Our target is a DUF2783 domain-containing protein from a Rhodospirillaceae bacterium.

Target sequence: MPTNRDIFTNANELIKEHGEDASIYAAMMADELLDQGDMDGVAVWKRILKAVDELLSEDRPEGTKVH

Starting antibody Fv, heavy chain (HC) and light chain (LC), each numbered sequentially from its own first residue: VH: QVQLLQGGAGLLKPSETLSLTCAVYGGSVSDYYWSWIRQPPGKGLEWIGEINKSGRTKYNPSLESRISISVDTSKNQVFLRVRFVTAADTAVYFCSGRKYEPESLRLVDIWGQGTMVTVSS VL: DIVMTQSPLSLPVTPGEPASISCRSSQSFDEIDIYWRLVWYLQKPGQAPHLLIYLASIRASGVPGRFSGSGSGTDFTLKISRVEVEDVGVYYCMQGAQGLGTFGQGTKLEIK

Structure prediction before any mutation:
């Protein structure tokens, strides 16, 4: 299982590449893995999605989410 | 522009099998997750089930024993079958497709206009 | 089995006023599992539903900025900052956790 450090590194790289759309990319990856029946992959990408949301929230005013 | 055209029988007797189609124009049936949703007259939406891009299905547990969803890629169509219908199956039936656009990463969500199905007594 | 409970079920609003619609899951899930597939639909009179919000908070293409979604855990909210006449219809939340869809009962928004 990847460490929280690995998850955070992946989340930061997604934000670097996709900006505010990093959360959509992570959700898409989770959906693709669910389609394949890869539940371990789904679990990892849901953790990445959560980390992306946390990182993006830290830089925004309360109650605002962007796309 | 992707469009959905729904078809199939609208009037059934109890115990018959409901067969509905959803034809896809302007896109490929293989690119989407497909769902069927129904709405009894004057009531809310009820999810029936979905079929993913790999052909795997998930069904509403309350209907699972009677439901079949399938895709025919050669006809570019999605199908719904509901066996052993009763008056409780009277509803407008919708097909709906969703996918992420590859370049924009935006979710595309498209709906047919619905097919009214009446099950007489 | 998951039940999604909306409130209010009927929402009369004067144009220009804000509106708020609540959606609550009957069961505690992995927060991200609900959030990941939480959507809001609008069904205008005589039409099929159309997507407003996905991922709990992201506006679909073409949806006006007056619509916003928020929430976490089991509690989610759709807000309209200033209701317009074209916003009338029935609003549904829906979740797709573990690939199983469940709609809320719907909230009918109408002009009073």
């Amino acid at each position: 299982m990847p460490t929280n450090r690995d998850i955070f590194t992946n989340a930061n790289e997604l934000i670097k590449e996709h900006g505010e759309d990093a959360s959509i990319y992570a959700a898409m990856m989770a959906d693709e893995l669910l389609d394949q029946g890869d539940m371990d992959g789904v679990a990892v990408w849901k953790r990445i999605l959560k980390a992306v949301d946390e990182l993006l929230s830290e830089d925004r005013p309360e109650g605002t989410k962007v796309h | 522009q992707v469009q959905l055209l729904q078809g199939g029988a609208g009037l059934l007797k109890p115990s018959e099998t409901l067969s509905l189609t959803c034809a896809v124009y302007g896109g490929s049936v293989s690119d989407y997750y497909w769902s069927w949703i129904r709405q009894p007259p004057g009531k809310g939406l009820e999810w029936i089930g979905e079929i993913n891009k790999s052909g795997r299905t998930k069904y509403n547990p309350s209907l699972e024993s009677r439901i079949s969803i399938s895709v025919d890629t050669s006809k570019n169509q999605v199908f719904l079958r509901v066996r052993f219908v009763t008056a409780a199956d009277t509803a407008v039936y919708f097909c709906s497709g969703r996918k992420y656009e590859p370049e924009s990463l935006r979710l595309v969500d498209i709906w047919g206009q619905g097919t009214m199905v009446t099950v007489s007594s | 089995d998951i039940v999604m409970t909306q409130s209010p079920l009927s929402l009369p609003v004067t144009p220009g006023e804000p509106a708020s619609i609540s959606c609550r899951s009957s069961q505690s899930f992995d927060e991200i599992d609900i959030y990941w597939r939480l959507v809001w639909y609008l069904q205008k009179p005589g039409q099929a539903p159309h997507l407003l919000i996905y991922l709990a908070s992201i506006r679909a293409s073409g949806v006006p900025g007056r619509f916003s979604g928020s929430g976490s855990g089991t509690d989610f909210t759709l807000k309209i900052s200033r209701v317009e006449v074209e916003d009338v219809g029935v609003y549904y939340c829906m979740q797709g956790a573990q690939g199983l869809g469940t709609f809320g009962q719907g909230t009918k928004l109408e002009i009073k």

Everything I show you is computed: the structures are predicted, the binding changes come from a model that scores those predicted interfaces, and none of it is measured.

The first candidate carries HC N52T, in CDR-H2. It is computed to be favorable, so T52 enters the reference. In the starting model, N52 hydrogen-bonds to target D35 and packs against it. T52 does both as well, with a smaller side chain that is still polar. Elsewhere, LC Y35 picks up packing on target L49. The swap keeps the key contact, and the contacts alone don't say clearly why the prediction improves.

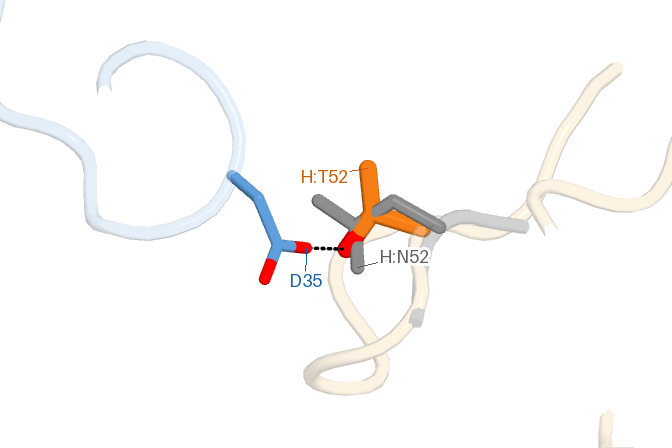
Close-up of HC N52T beside target D35, with the old side chain in gray, the new one in orange and the target residue in blue. Throughout, dashed lines are the polar contacts of just the one model drawn; the description keeps to bonds found in a majority of the models.

Next comes HC R106Y, in CDR-H3. This one underperforms the reference in silico, and R106 stays. The arginine forms a salt bridge with target D21. The tyrosine packs on target H67 instead, and neighboring HC L105 gains packing on target I24, while HC Y33 no longer packs on target D35. A likely reason for the drop is charge: tyrosine is neutral at this spot and cannot replace the ionic pairing with D21.

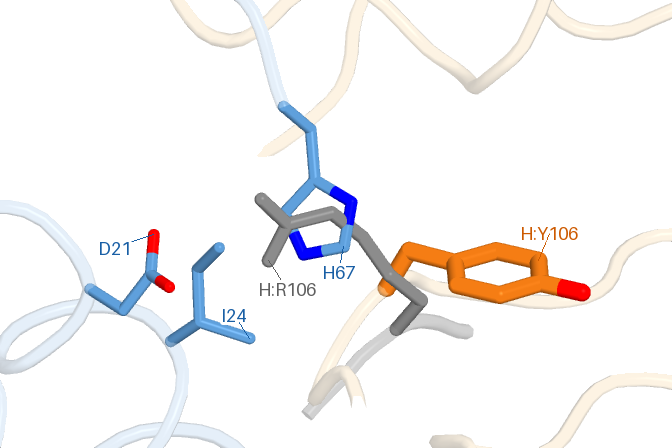
Close-up of HC R106Y with target D21, I24 and H67.

Now HC S104N, two residues earlier in the same loop. The modelled interaction gets weaker, so the reference keeps S104. Serine only grazes target D21, and asparagine does no more than that. The visible differences lie elsewhere: HC Y33 loses its packing on target D35, and LC W36 loses its packing on target V42. Whether the larger side chain causes those shifts is not something the contacts can tell us.

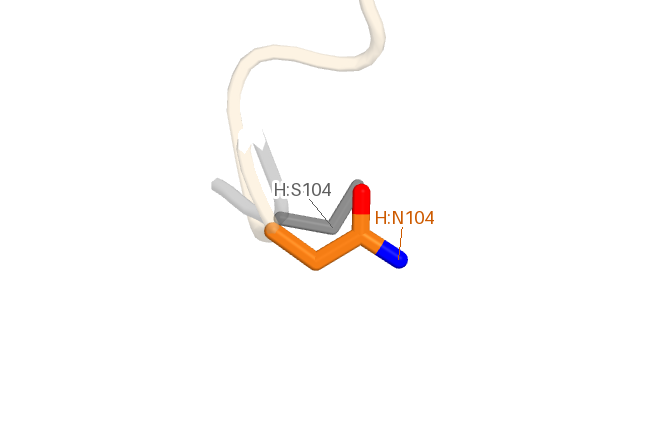
Close-up of HC S104N, where no target residue is near enough to be drawn.

The following candidate moves to the light chain with LC Y54S, a framework position just before CDR-L2. It is predicted to be severely damaging, and Y54 remains. Tyrosine makes only a slight contact with target I24, and serine makes no lasting target contact at all. So small a contact hardly accounts for so large a loss. The aromatic bulk of Y54 may matter to the shape of the binder itself, but that is an inference.

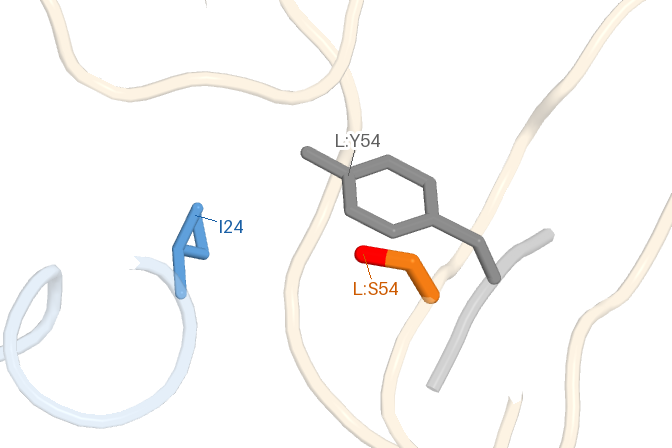
Close-up of LC Y54S with target I24.

Then LC I32V, in CDR-L1. The modelled interface improves, and V32 joins T52 in the reference. Isoleucine packs on target K46 in the current model; valine packs on both K46 and K50. Both side chains are greasy, and valine is slightly smaller. Perhaps the trimmer shape settles better against the two lysine side chains, whose long carbon stretches can accept nonpolar packing.

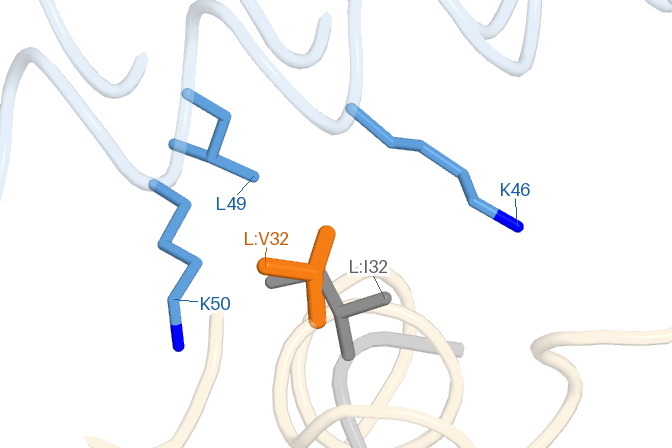
Close-up of LC I32V with target K46, L49 and K50.

Staying in CDR-L1, we take LC W36A. It is computed to be strongly unfavorable, and W36 is kept. Tryptophan lies across a broad patch of the target, packing on A27, A30, L34, V42, K46 and L49. With alanine, the model cannot place the binder with any confidence, so there are no new contacts worth reading. The simplest inference is size: alanine is far too small to cover what the tryptophan covers.

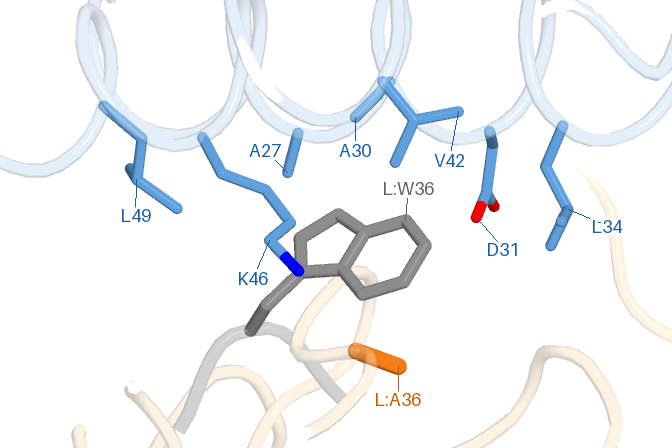
Close-up of LC W36A, laid onto the earlier design's pose, with target A27, A30, D31, L34, V42, K46 and L49.

Back in CDR-H3, the next mutation is HC L105H. The prediction deteriorates sharply, and L105 stays in the reference. Leucine packs on target H18, I24, Y25 and M28. Once histidine replaces it, the predicted placement is no longer trustworthy. Histidine is more polar than leucine, which probably suits this largely nonpolar pocket of contacts less well.

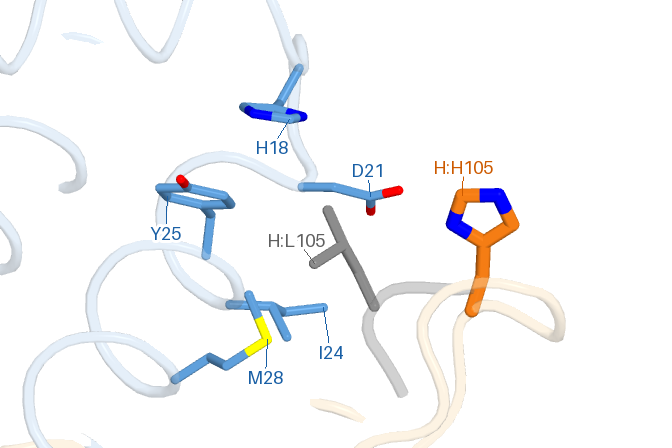
Close-up of HC L105H, laid onto the earlier design's pose, with target H18, D21, I24, Y25 and M28.

The next candidate combines three mutations: HC P102R in CDR-H3, with LC I34A and LC W36A in CDR-L1. Together they underperform in silico, and none is carried forward. R102 packs on target M28, which P102 merely brushes, and HC R106 gains packing on target I24. Position 34 has no steady target contact before or after. A36 again leaves the tryptophan's patch uncovered. The loss is smaller than for W36A alone, so the other two mutations may soften it, though we can't say which one.

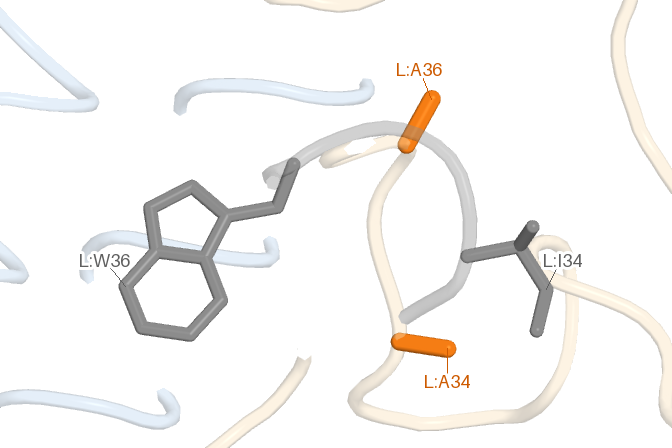
Close-up of LC W36A and I34A, with the old binder laid onto the new pose and no target residue near enough to be drawn.

The same framework of changes returns with a different residue at 36: HC P102R, LC I34A and LC W36Y. This trio outperforms the reference in silico, and all three mutations are adopted. R102 again packs on target M28, and A34 is still away from the target. Y36 packs on target A27, A30 and K46, and hydrogen-bonds to both the side chain and the backbone of D31. LC V32 also gains packing on target L49, while LC E31 now sits near target E54, a pairing of like charges. Set against the previous trio, the only difference is tyrosine for alanine, so that choice is isolated: an aromatic, polar side chain is predicted to do much more here. Whether tyrosine beats tryptophan by itself remains open.

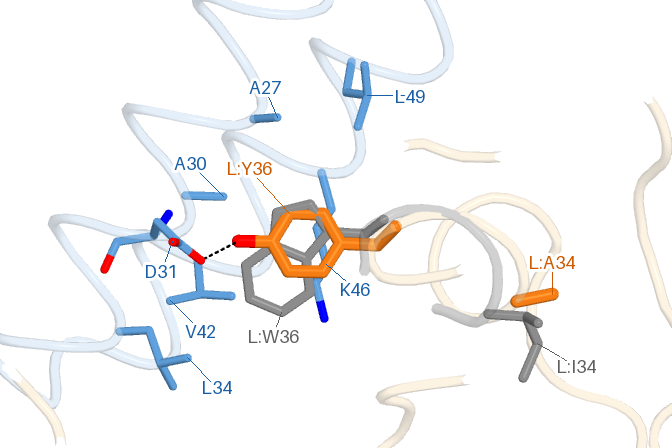
Close-up of LC W36Y and I34A with target A27, A30, D31, L34, V42, K46 and L49.

Another triple follows: HC Y100M in CDR-H3, LC Y35D in CDR-L1 and LC S57P in CDR-L2. It is predicted to be heavily damaging, and the reference is unchanged. Y100 packs on target I24, A27, M28 and D31; LC Y35 packs on L49 and D53 and hydrogen-bonds to D53; S57 barely meets V66. The model offers no reliable placement for the mutant, and the combination alone cannot tell us which mutation does the harm.

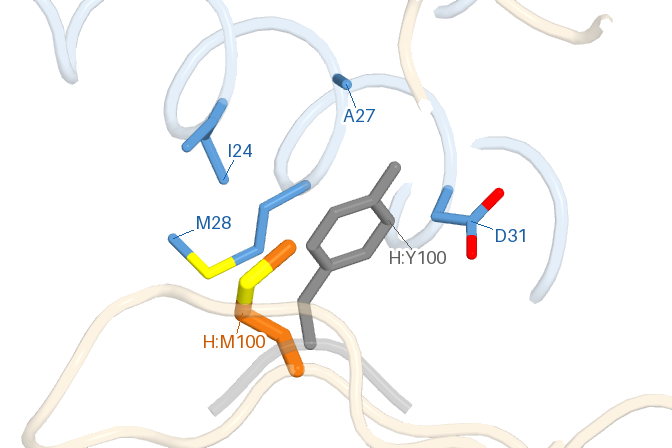
Close-up of HC Y100M, laid onto the earlier design's pose, with target I24, A27, M28 and D31.

We return to HC position 105 with L105F. The modelled interaction weakens, and leucine holds its place. Phenylalanine keeps the packing on target H18, D21, Y25 and M28 and even adds I24, where HC R106 also gains packing. More contacts, then, yet a poorer prediction. The bulkier ring may fit less comfortably than leucine, but the contact list doesn't show a clear cost.

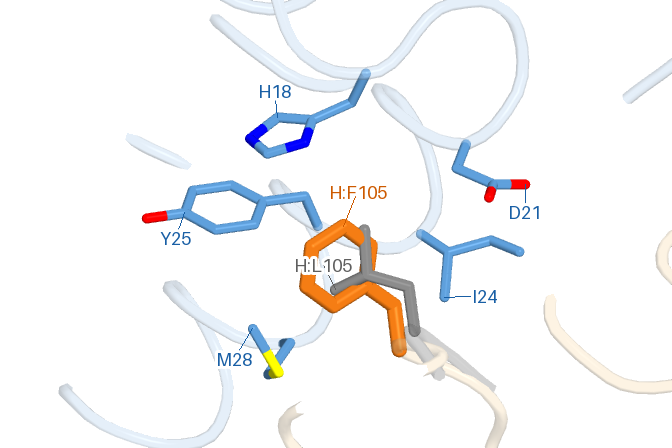
Close-up of HC L105F with target H18, D21, I24, Y25 and M28.

LC position 54 also comes round again, now as Y54T. It is computed to be unfavorable, so Y54 stays. Threonine retains the faint touch on target I24. Across the interface the picture is mixed: HC R102 gains a salt bridge with target E32 and HC Y100 a hydrogen bond to D31, while HC Y33 and the backbone of HC K53 each lose a hydrogen bond to D35. Like serine, threonine lacks the tyrosine's aromatic bulk, which is a plausible common thread.

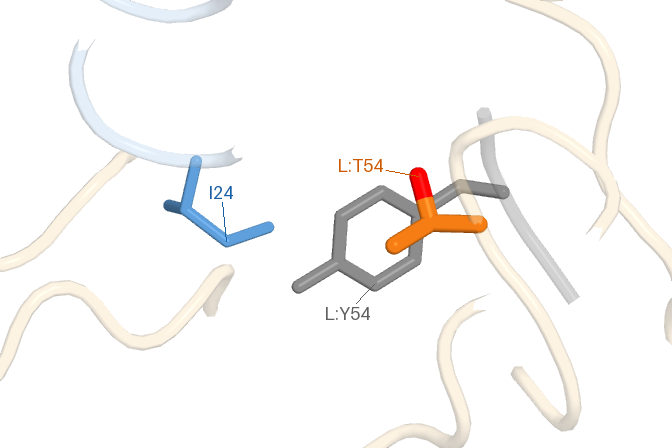
Close-up of LC Y54T with target I24.

Next is HC Y100L, by itself. The modelled interface deteriorates badly, and Y100 is retained. Leucine still packs on target I24 and M28 but gives up A27 and D31. The hydrogen bonds from HC Y33 and the HC K53 backbone to target D35 disappear too. Leucine is greasy enough for I24 and M28, but it has no aromatic ring to spread over all four residues, and that probably contributes.

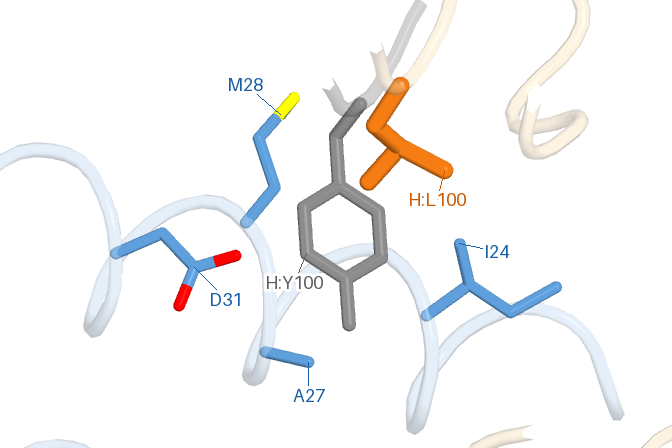
Close-up of HC Y100L with target I24, A27, M28 and D31.

LC Y35D now gets its own test. It is predicted to be very damaging even alone, and the reference keeps Y35. Tyrosine's packing on target L49 and D53, and its hydrogen bond to D53, all vanish; aspartate finds no steady partner. Some contacts do appear elsewhere, including a salt bridge between LC R37 and target D31, but they don't rescue the prediction. Placing a negative charge near the negative D53 is a likely problem, on top of losing the ring.

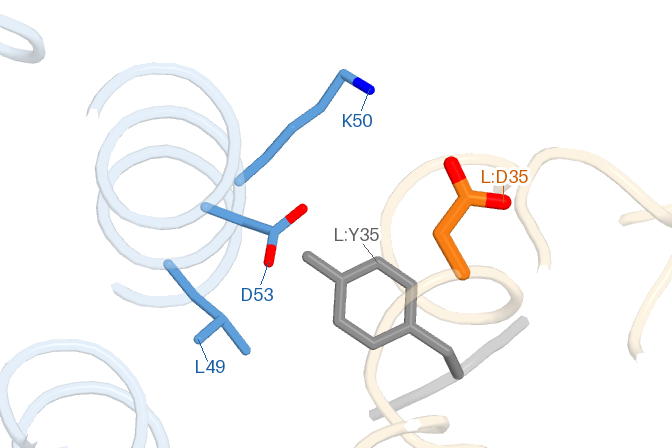
Close-up of LC Y35D with target L49, K50 and D53.

At LC position 33, also in CDR-L1, the mutation is D33E. This candidate falls short of the reference in silico, and D33 remains. Both acids form a salt bridge with target K46, and the close approach of LC E31 to target E54 even goes away. Charge is preserved, so the extra length of glutamate is the obvious suspect, though the contacts don't prove it.

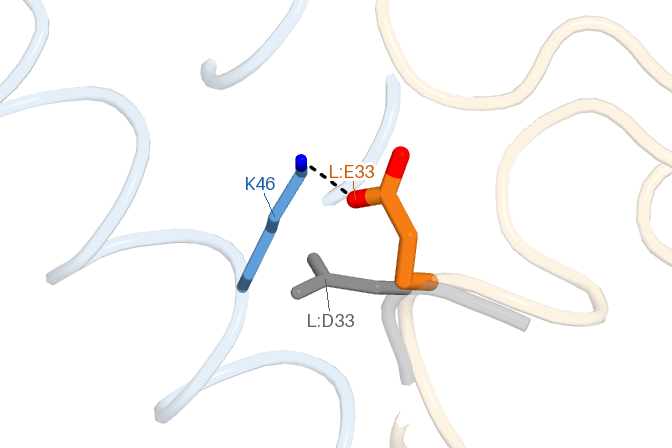
Close-up of LC D33E with target K46.

The same position then takes D33T. The modelled interaction becomes much weaker, and D33 is kept. Threonine hydrogen-bonds to target K46 but cannot form the salt bridge. LC R37 gains a salt bridge with target D31, while HC Y33 and the HC K53 backbone lose their hydrogen bonds to D35. Losing the negative charge opposite a lysine plausibly explains much of the drop.

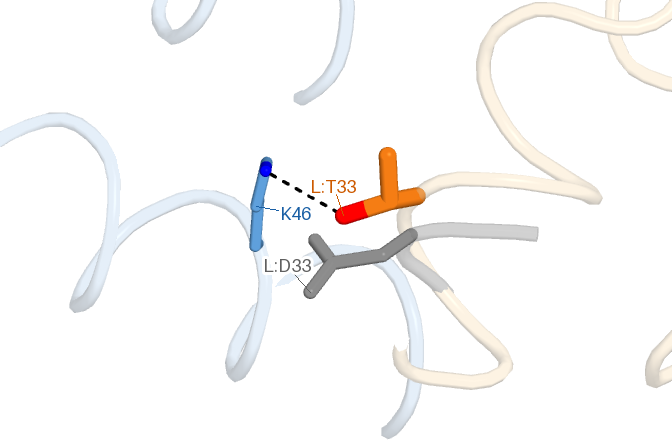
Close-up of LC D33T with target K46.

That leaves the reference as the overall best design, carrying HC N52T and P102R with LC I32V, I34A and W36Y. Its modelled interface is computed to be far better than the starting one.

Final sequence: VH: QVQLLQGGAGLLKPSETLSLTCAVYGGSVSDYYWSWIRQPPGKGLEWIGEITKSGRTKYNPSLESRISISVDTSKNQVFLRVRFVTAADTAVYFCSGRKYERESLRLVDIWGQGTMVTVSS VL: DIVMTQSPLSLPVTPGEPASISCRSSQSFDEVDAYYRLVWYLQKPGQAPHLLIYLASIRASGVPGRFSGSGSGTDFTLKISRVEVEDVGVYYCMQGAQGLGTFGQGTKLEIK

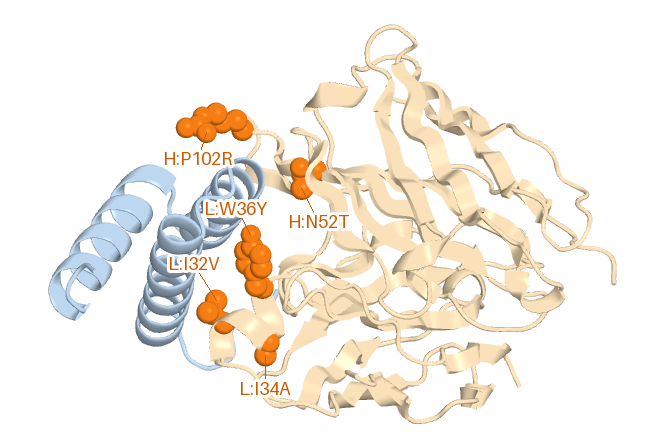
The whole final complex, with the target in pale blue, the binder in pale orange and the side chains that differ from the start as orange spheres.

So what does this target want from a binder? On the heavy chain, the predictions favor tyrosine at 100, spread over target I24, A27, M28 and D31, and leucine at 105, where both a polar and a bulkier aromatic replacement score worse. They favor a positive charge at 106 facing D21, and a small polar residue at 52 that keeps its hold on D35. Serine at 104 is best left alone.

On the light chain, they favor aspartate at 33 opposite K46: keep the charge, and keep it short. Position 35 wants tyrosine against L49 and D53, and an acid there is to be avoided. Position 36 wants a large aromatic; tyrosine also reaches D31, and alanine fares poorly in both settings. A compact greasy residue suits 32, and tyrosine at 54 is worth protecting despite its slight contact with the target.

Some doubt stays with us. HC P102R and LC I34A are only ever tested together with a change at LC 36, so their separate value is unknown, and the effects of HC Y100M and LC S57P are never isolated. And a longer contact list is no guarantee: HC L105F gains packing and is still predicted to be worse.